Biochemist: The target is a RidA family protein from Sphingomonadaceae: MLINRREAATTLLSLTQVNPVSVSGGTLRPIEPTQASYASAFLVERATRLLFVSGQTPTDREGRAPKGFGAQARLAWRNVETQLRLADMTLANLAKVTIFLGDRLYRAENTEIRRQILGPLSPALTVIIVDIFDEDWLIEIEAIACA

The starting antibody Fv, numbered sequentially along each chain, is: VH: EVQLVESGGGLIQPGGSLRLSCVVSGFTFINPYDSWIRQAPGKGLEWVSVIRSDDKTLYADSVKGRFTISRDSSQNTLYLQMNSLRAEDTAVYYCARFHKRYSAWGQGTLVTVSS VL: DIQMTQSPSPLSASVGDRVTITCQASQDVYNTVNWYQQKPGKAPKLLIHDSSKLQAGVPSRFSGSGSGTDFTFTISSLQPEDIATYYCQQRLIFPLTFGGGTKVEIK

The two are predicted to dock like this:
């Protein structure tokens, strides 16, 4: 039985102030969070664990990328979540996210999908338009998480 | 390389209907977007419609509600269903496949809407 | 919709001349402007993508520059085979609108 994380995150959307998240005795606090699921900065105090997530490609275990930006973006995010889970973390532990987009054409859809996945969470964010290693990949996501 | 061949153009009366076809061959990207672009005699290029790799579609305001872009599920043929045709729809219709920095165009097919 | 205003139209020049065509977007399109060549009776051909990047096989006499709203396409030394109509196109936001075109003719 699976809990719907996206619906839960959407339900918790409060836009006035995000209180610090306390994990393992430290704090994770967005600075100037926006309504687009990112903050201008992200403060980490007294974290005892750092996780560096390598760029996650929009591919399954067999290296296959699905058709369409939306399917690829969701798969790349699931791959990030897989790495978080292996380290006993969740999306709530994200401090910094960098998204590499293969084309400016996908800017708006990237923003909407990120909002659906992160909901009220507001890590620091960079989005850059670049050539990604494989021409079929439209998105790649790397991240830093803390606990 | 990708090659596109249009067909189905011709002479039709105002209010009539016509379906254009575009057969696509050669190497295929998994995330192209395919477009119909038209050119009235002596005029410039006008974007008409797009279908994306996830089947999302968009239309120019001048054709919305009258034209429908679609794709064969075997994914080698693009269609443009044109209904309620008007004189101002007279043009050469190109199909084109785009992917990042690549474009491939067909030779065009002429649609003439005249009484 | 983003409007693309192209000038001059038409343009007459002699073989060997430097030809400059400009394109202005109605809003910031970053570098997302393509340039196409269309010879009489033929489909358009992409020459330059994303403002300044030449397609493979395109002669080096063709160049492009600009970002934001103002874009320039240049033929450094016009050749007889360059007689064509040239179009700019923005590809930031659908509909991917074209400029009105510039017909280049030999004097």
């Amino acid at each position: 039985m699976l809990i719907n994380r996206r619906e839960a995150a959407t339900t918790l959307l409060s836009l006035t102030q995000v209180n610090p998240v306390s994990v393992s005795g430290g704090t994770l606090r967005p600075i100037e969070p926006t309504q687009a699921s990112y903050a201008s900065a992200f403060l980490v105090e007294r974290a005892t664990r750092l996780l560096f997530v390598s760029g996650q490609t929009p591919t399954d275990r067999e290296g296959r990328a699905p058709k369409g930006f939306g399917a690829q973006a969701r798969l790349a995010w699931r791959n990030v979540e897989t790495q978080l889970r292996l380290a006993d973390m969740t999306l709530a532990n994200l401090a910094k996210v960098t998204i590499f987009l293969g084309d400016r054409l996908y800017r708006a859809e990237n923003t909407e999908i990120r909002r659906q996945i992160l909901g009220p969470l507001s890590p620091a964010l960079t989005v850059i338009i670049v050539d990604i290693f494989d021409e079929d990949w439209l998105i790649e996501i790397e991240a830093i998480a803390c606990a | 390389e990708v090659q596109l061949v249009e067909s189905g153009g011709g002479l039709i009366q105002p209010g009539g209907s016509l379906r254009l076809s575009c057969v696509v061959s050669g190497f295929t990207f998994i995330n192209p977007y395919d477009s119909w672009i038209r050119q009235a005699p002596g005029k410039g290029l006008e974007w008409v419609s797009v279908i994306r790799s996830d089947d999302k579609t968009l239309y120019a305001d001048s054709v919305k509600g009258r034209f429908t872009i679609s794709r064969d599920s075997s994914q080698n043929t693009l269609y443009l269903q044109m209904n309620s045709l008007r004189a101002e729809d007279t043009a050469v219709y190109y199909c084109a496949r785009f992917h990042k920095r690549y474009s491939a165009w067909g030779q065009g097919t002429l649609v003439t809407v005249s009484s | 919709d983003i409007q693309m205003t192209q000038s001059p139209s038409p343009l007459s020049a002699s073989v060997g001349d430097r030809v400059t065509i400009t394109c202005q977007a109605s809003q910031d399109v970053y570098n997302t402007v393509n340039w196409y060549q269309q010879k009489p009776g033929k489909a358009p051909k992409l020459l330059i993508h994303d403002s300044s990047k030449l397609q493979a096989g395109v002669p080096s006499r063709f160049s492009g520059s600009g970002s934001g709203t103002d874009f320039t396409f240049t033929i450094s030394s016009l050749q007889p085979e360059d007689i064509a109509t040239y179009y700019c196109q923005q590809r930031l936001i659908f509909p991917l609108t074209f400029g009105g075109g510039t017909k280049v003719e030999i004097k």

Structural biologist: All the structures and effects on binding here are a model's predictions, presumably reasonable guesses, and none is a measurement.

Biochemist: What does light F94L do in the first trial? That CDR-L3 phenylalanine rests against the target's L105.

Structural biologist: Predicted affinity is essentially unchanged, so the parent sequence, our best so far, stays. Leucine still meets L105, suggesting that this hydrophobic contact can do without a ring.

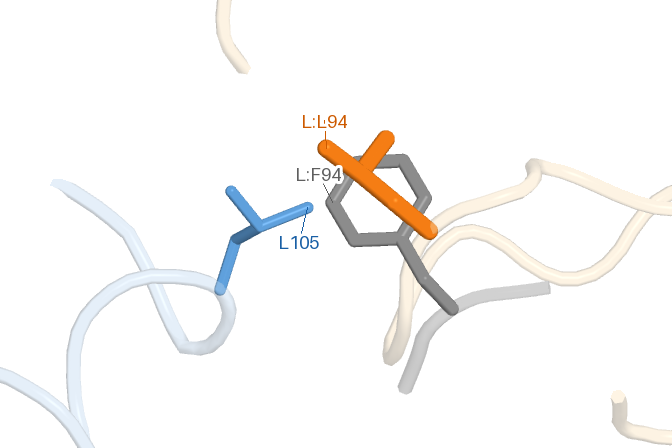
Light F94L beside target L105, with the old side chain gray, the new one orange and target residues blue. Throughout, dashed lines are the polar contacts of just the one model drawn; only those that persist from model to model count as bonds in the text.

Biochemist: What about heavy S53L + light R91V? The CDR-H2 serine hydrogen-bonds to the backbone of target G68, and the CDR-L3 arginine forms a salt bridge with target D103.

Structural biologist: The modelled interface deteriorates sharply, and the antibody has no reliable placement. Neither new side chain can make its predecessor's polar bond, but either change could be responsible.

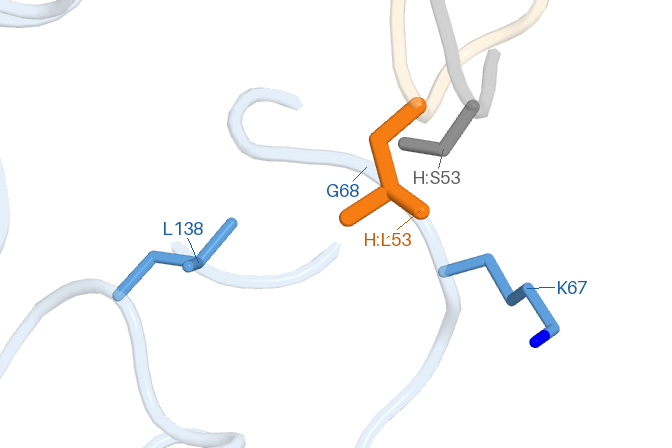
Heavy S53L with target K67, G68 and L138.

Biochemist: Take heavy I30Y + N31M in CDR-H1. I30 touches target A65 and D136, while N31 hydrogen-bonds to the backbone of G68 and D136 and lies against L138.

Structural biologist: Predicted affinity decreases steeply, with no trustworthy pose to inspect. Both replacements are larger, and methionine lacks asparagine's amide, so crowding or lost hydrogen bonds may contribute.

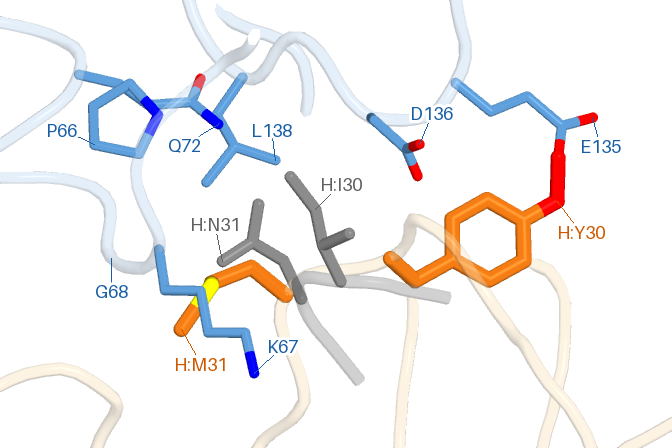
Heavy I30Y + N31M near target G68, D136 and L138.

Biochemist: And light Y30F, where the CDR-L1 tyrosine leans on target R104 and R107?

Structural biologist: The modelled interface holds steady, and we keep the parent sequence. Phenylalanine touches both arginines too, so the hydroxyl seems dispensable.

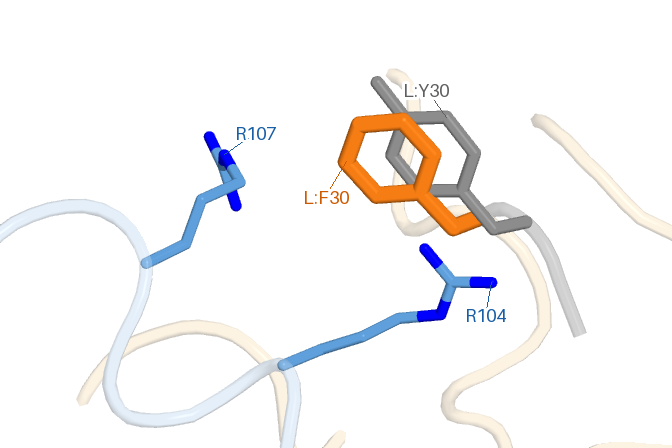
Light Y30F with target R104 and R107.

Biochemist: How does heavy S53L + light F94I fare? These residues contact the target's G68 backbone and L105, respectively.

Structural biologist: There is a large decrease in predicted affinity, and the binding pose becomes uncertain. Both trials containing S53L end this way, which casts suspicion on losing the small hydrogen-bonding serine. It is never tested alone, though, and branched isoleucine may fit position 94 differently from leucine.

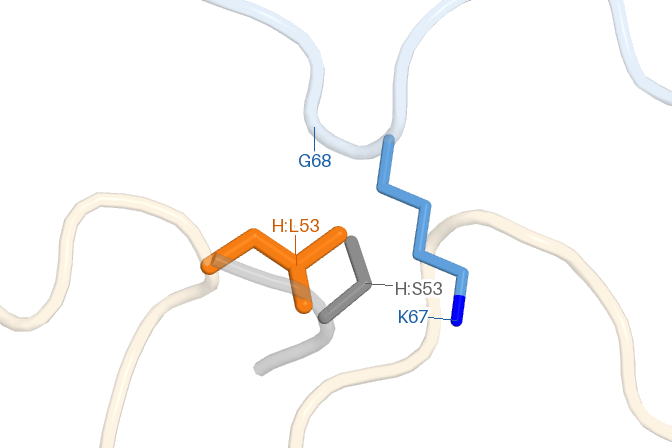
Heavy S53L beside target K67 and G68.

Biochemist: Heavy R52Q replaces a CDR-H2 arginine that only grazes target E109. What happens?

Structural biologist: Predicted affinity stays about level, and the change is not kept. Glutamine makes no consistent target contact, so the arginine's charge probably contributes little.

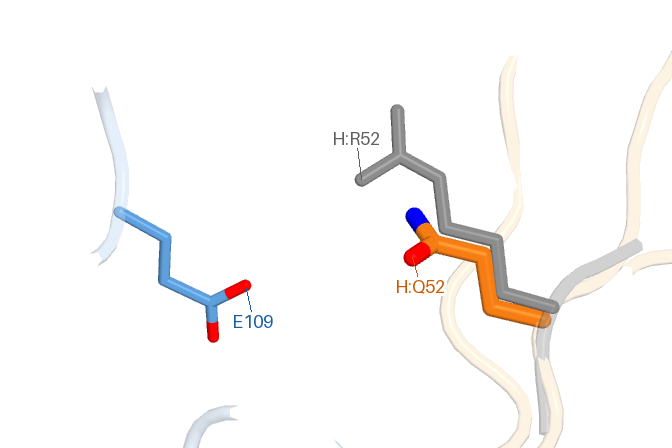
Heavy R52Q near target E109.

Biochemist: What about light T32S? This CDR-L1 threonine sits against target R104.

Structural biologist: The modelled interface improves, and this becomes the parent sequence. Serine only brushes R104, but heavy K100 gains a salt bridge to target E135 and a hydrogen bond to the W137 backbone. Heavy F29 also reaches E135, while heavy H99 loses its packing there. Removing a methyl group may let the antibody settle differently.

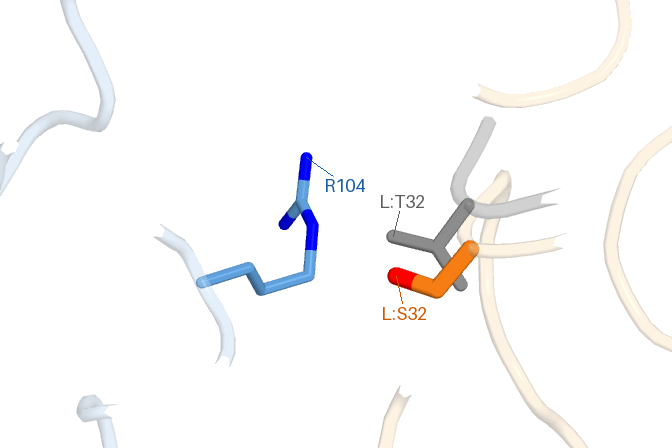
Light T32S beside target R104.

Biochemist: Then comes heavy N31S + light L92I. N31 now touches target K67, G68 and L138 and hydrogen-bonds to the G68 backbone; L92, in CDR-L3, contacts R104.

Structural biologist: Predicted affinity increases, and both changes carry forward. Serine preserves the G68 bond with less bulk, isoleucine still meets R104, and heavy framework residue Q75 gains contact with K67. A closer fit along that target loop is plausible, but neither change can take the credit alone.

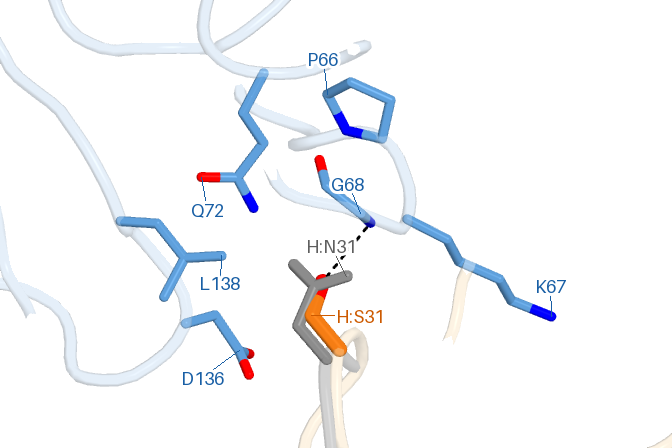
Heavy N31S near target K67, G68 and L138.

Biochemist: What follows from heavy K100Y + light Y30Q? The CDR-H3 lysine touches target G102 and D103, hydrogen-bonds to the E135 and W137 backbone, and pairs with E135's charge. Y30 contacts R104 and R107.

Structural biologist: The modelled interface deteriorates severely, leaving no dependable pose. Tyrosine cannot supply lysine's positive charge in this acidic patch, and glutamine offers the arginines no aromatic face. Either loss could matter.

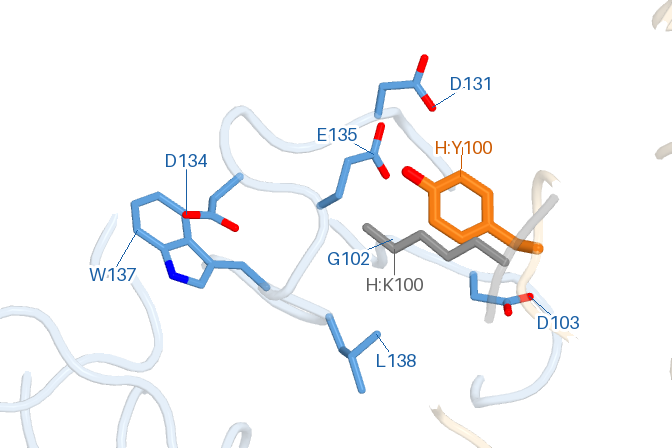
Heavy K100Y, overlaid on the parent sequence's pose, near target G102, D103, E135 and W137.

Biochemist: And heavy S31Q, at the serine bonded to the target's G68 backbone?

Structural biologist: Predicted affinity decreases greatly. Glutamine bonds to the backbone of both P66 and G68 and touches D136 and L138. However, heavy I30 loses target A65, heavy Q75 loses K67, and heavy K100 loses its W137 bond. The longer side chain probably makes its contacts by displacing its neighbours.

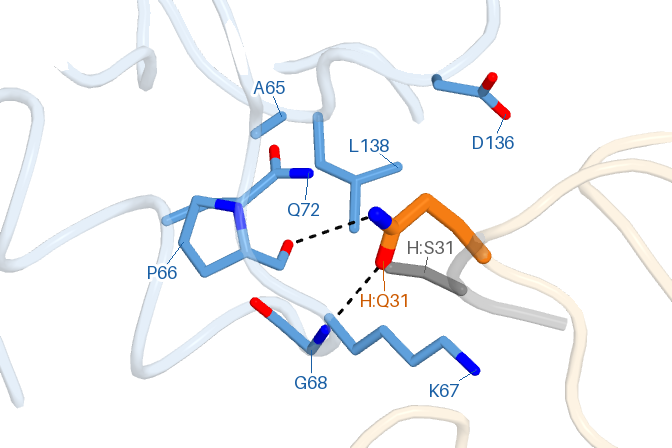
Heavy S31Q among target P66, G68, D136 and L138.

Biochemist: Heavy Y102R changes a CDR-H3 tyrosine lying against target E135. How does that go?

Structural biologist: The modelled interface deteriorates markedly. Arginine forms a salt bridge with E135, but heavy K100 loses its own, along with its D103 contact, and heavy Q75 leaves K67. The new positive charge may compete with the lysine for the same glutamate.

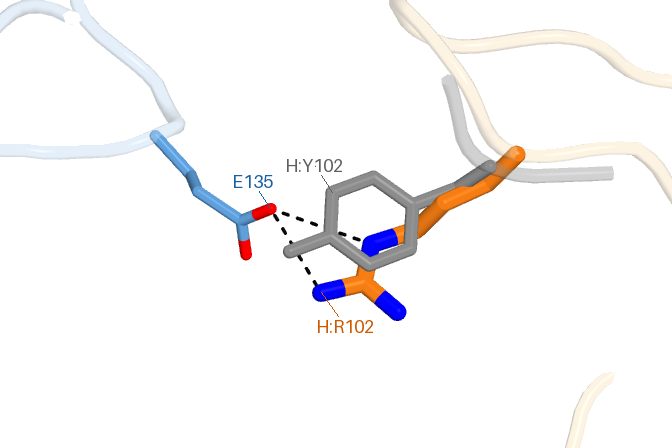
Heavy Y102R beside target E135.

Biochemist: What about heavy F29W + Y102K? Both original rings, in CDR-H1 and CDR-H3, contact target E135.

Structural biologist: Predicted affinity decreases. Tryptophan just skims target D136, and the new lysine hardly reaches E135. Heavy H99 regains packing on E135, but heavy I30 and S53 lose their hydrogen bonds, and K100 again loses its salt bridge. That fits a cost for positive charge at 102, although tryptophan's bulk could also be responsible.

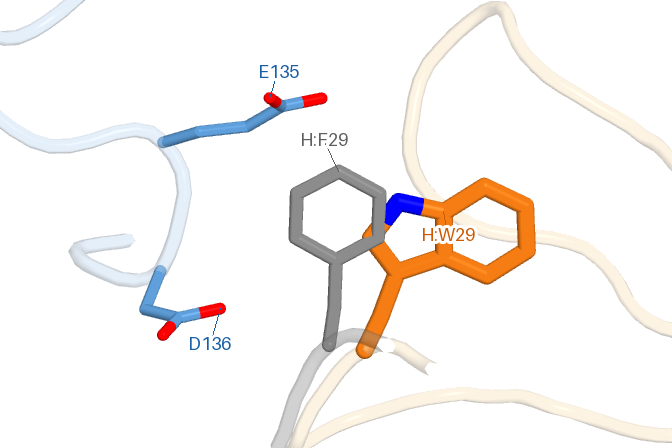
Heavy F29W near target E135 and D136.

Biochemist: Consider heavy S31N + L58Q. S31 bonds to the target's G68 backbone, while L58, in CDR-H2, has no stable target contact.

Structural biologist: The modelled interface deteriorates, so the parent sequence stands. Asparagine keeps the G68 bond and touches K67 and L138, while Q58 stays clear of the target. Heavy K56 gains a salt bridge to target E109, but heavy Q75 loses K67. This is consistent with position 31 favoring serine, though the pairing prevents a firm conclusion.

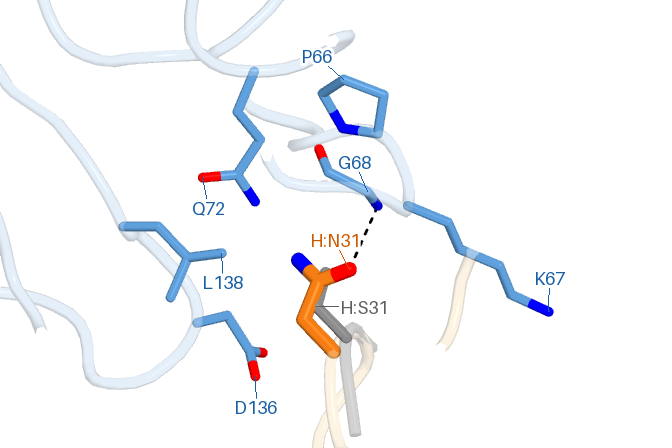
Heavy S31N near target K67, G68 and L138.

Biochemist: And heavy L58Q + light P95E? Neither that leucine nor the CDR-L3 proline consistently touches the target.

Structural biologist: Predicted affinity increases, and both changes are kept. The new residues make no steady target contact either. Heavy K56 pairs with target E109 and light F94 reaches Y106, while heavy K100 loses D103. The effect is presumably indirect, perhaps through loop shape; the contacts do not show how, or which change matters.

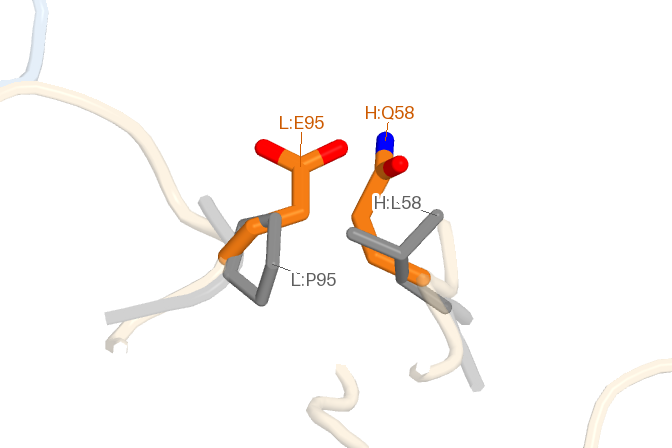
Heavy L58Q + light P95E, with no target residue close enough to be drawn.

Biochemist: Which design is best overall?

Structural biologist: That one, carrying heavy N31S + L58Q and light T32S + L92I + P95E. Its modelled interface is confident and greatly improved over the start. The sequence is: VH: EVQLVESGGGLIQPGGSLRLSCVVSGFTFISPYDSWIRQAPGKGLEWVSVIRSDDKTQYADSVKGRFTISRDSSQNTLYLQMNSLRAEDTAVYYCARFHKRYSAWGQGTLVTVSS VL: DIQMTQSPSPLSASVGDRVTITCQASQDVYNSVNWYQQKPGKAPKLLIHDSSKLQAGVPSRFSGSGSGTDFTFTISSLQPEDIATYYCQQRIIFELTFGGGTKVEIK

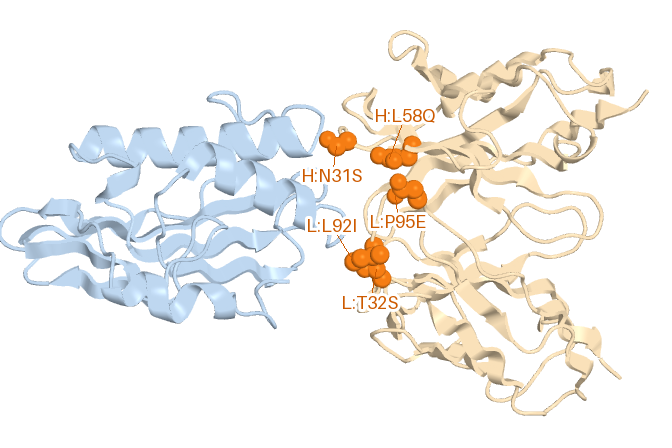
The final complex, with the target pale blue, the antibody pale orange and the side chains that differ from the start as orange spheres.

Biochemist: So what does this target want from a binder?

Structural biologist: The predictions favor small hydrogen-bonding side chains at heavy 31 and 53 against the target's G68 backbone, with heavy I30 beside A65 and D136. Around target E135, they favor heavy F29, H99, K100 and R101, with the arginine supplying the final salt bridge. Positive residues also meet target D103, through light R91, and E109, through heavy K56.

The target's stretch from R104 to R107 takes mostly hydrophobic partners: a ring at light 30, isoleucine at light 92, phenylalanine or leucine at light 94, and heavy Y33. Light N31 adds a hydrogen bond to R104, and light 32 does better as serine than threonine.

The predictions argue against glutamine at heavy 31 and arginine at heavy 102. Paired changes also suggest avoiding extra bulk at heavy 29, 30 and 53, or removing the charges at heavy 100 and light 91. A new contact seems to help little when it displaces those around it.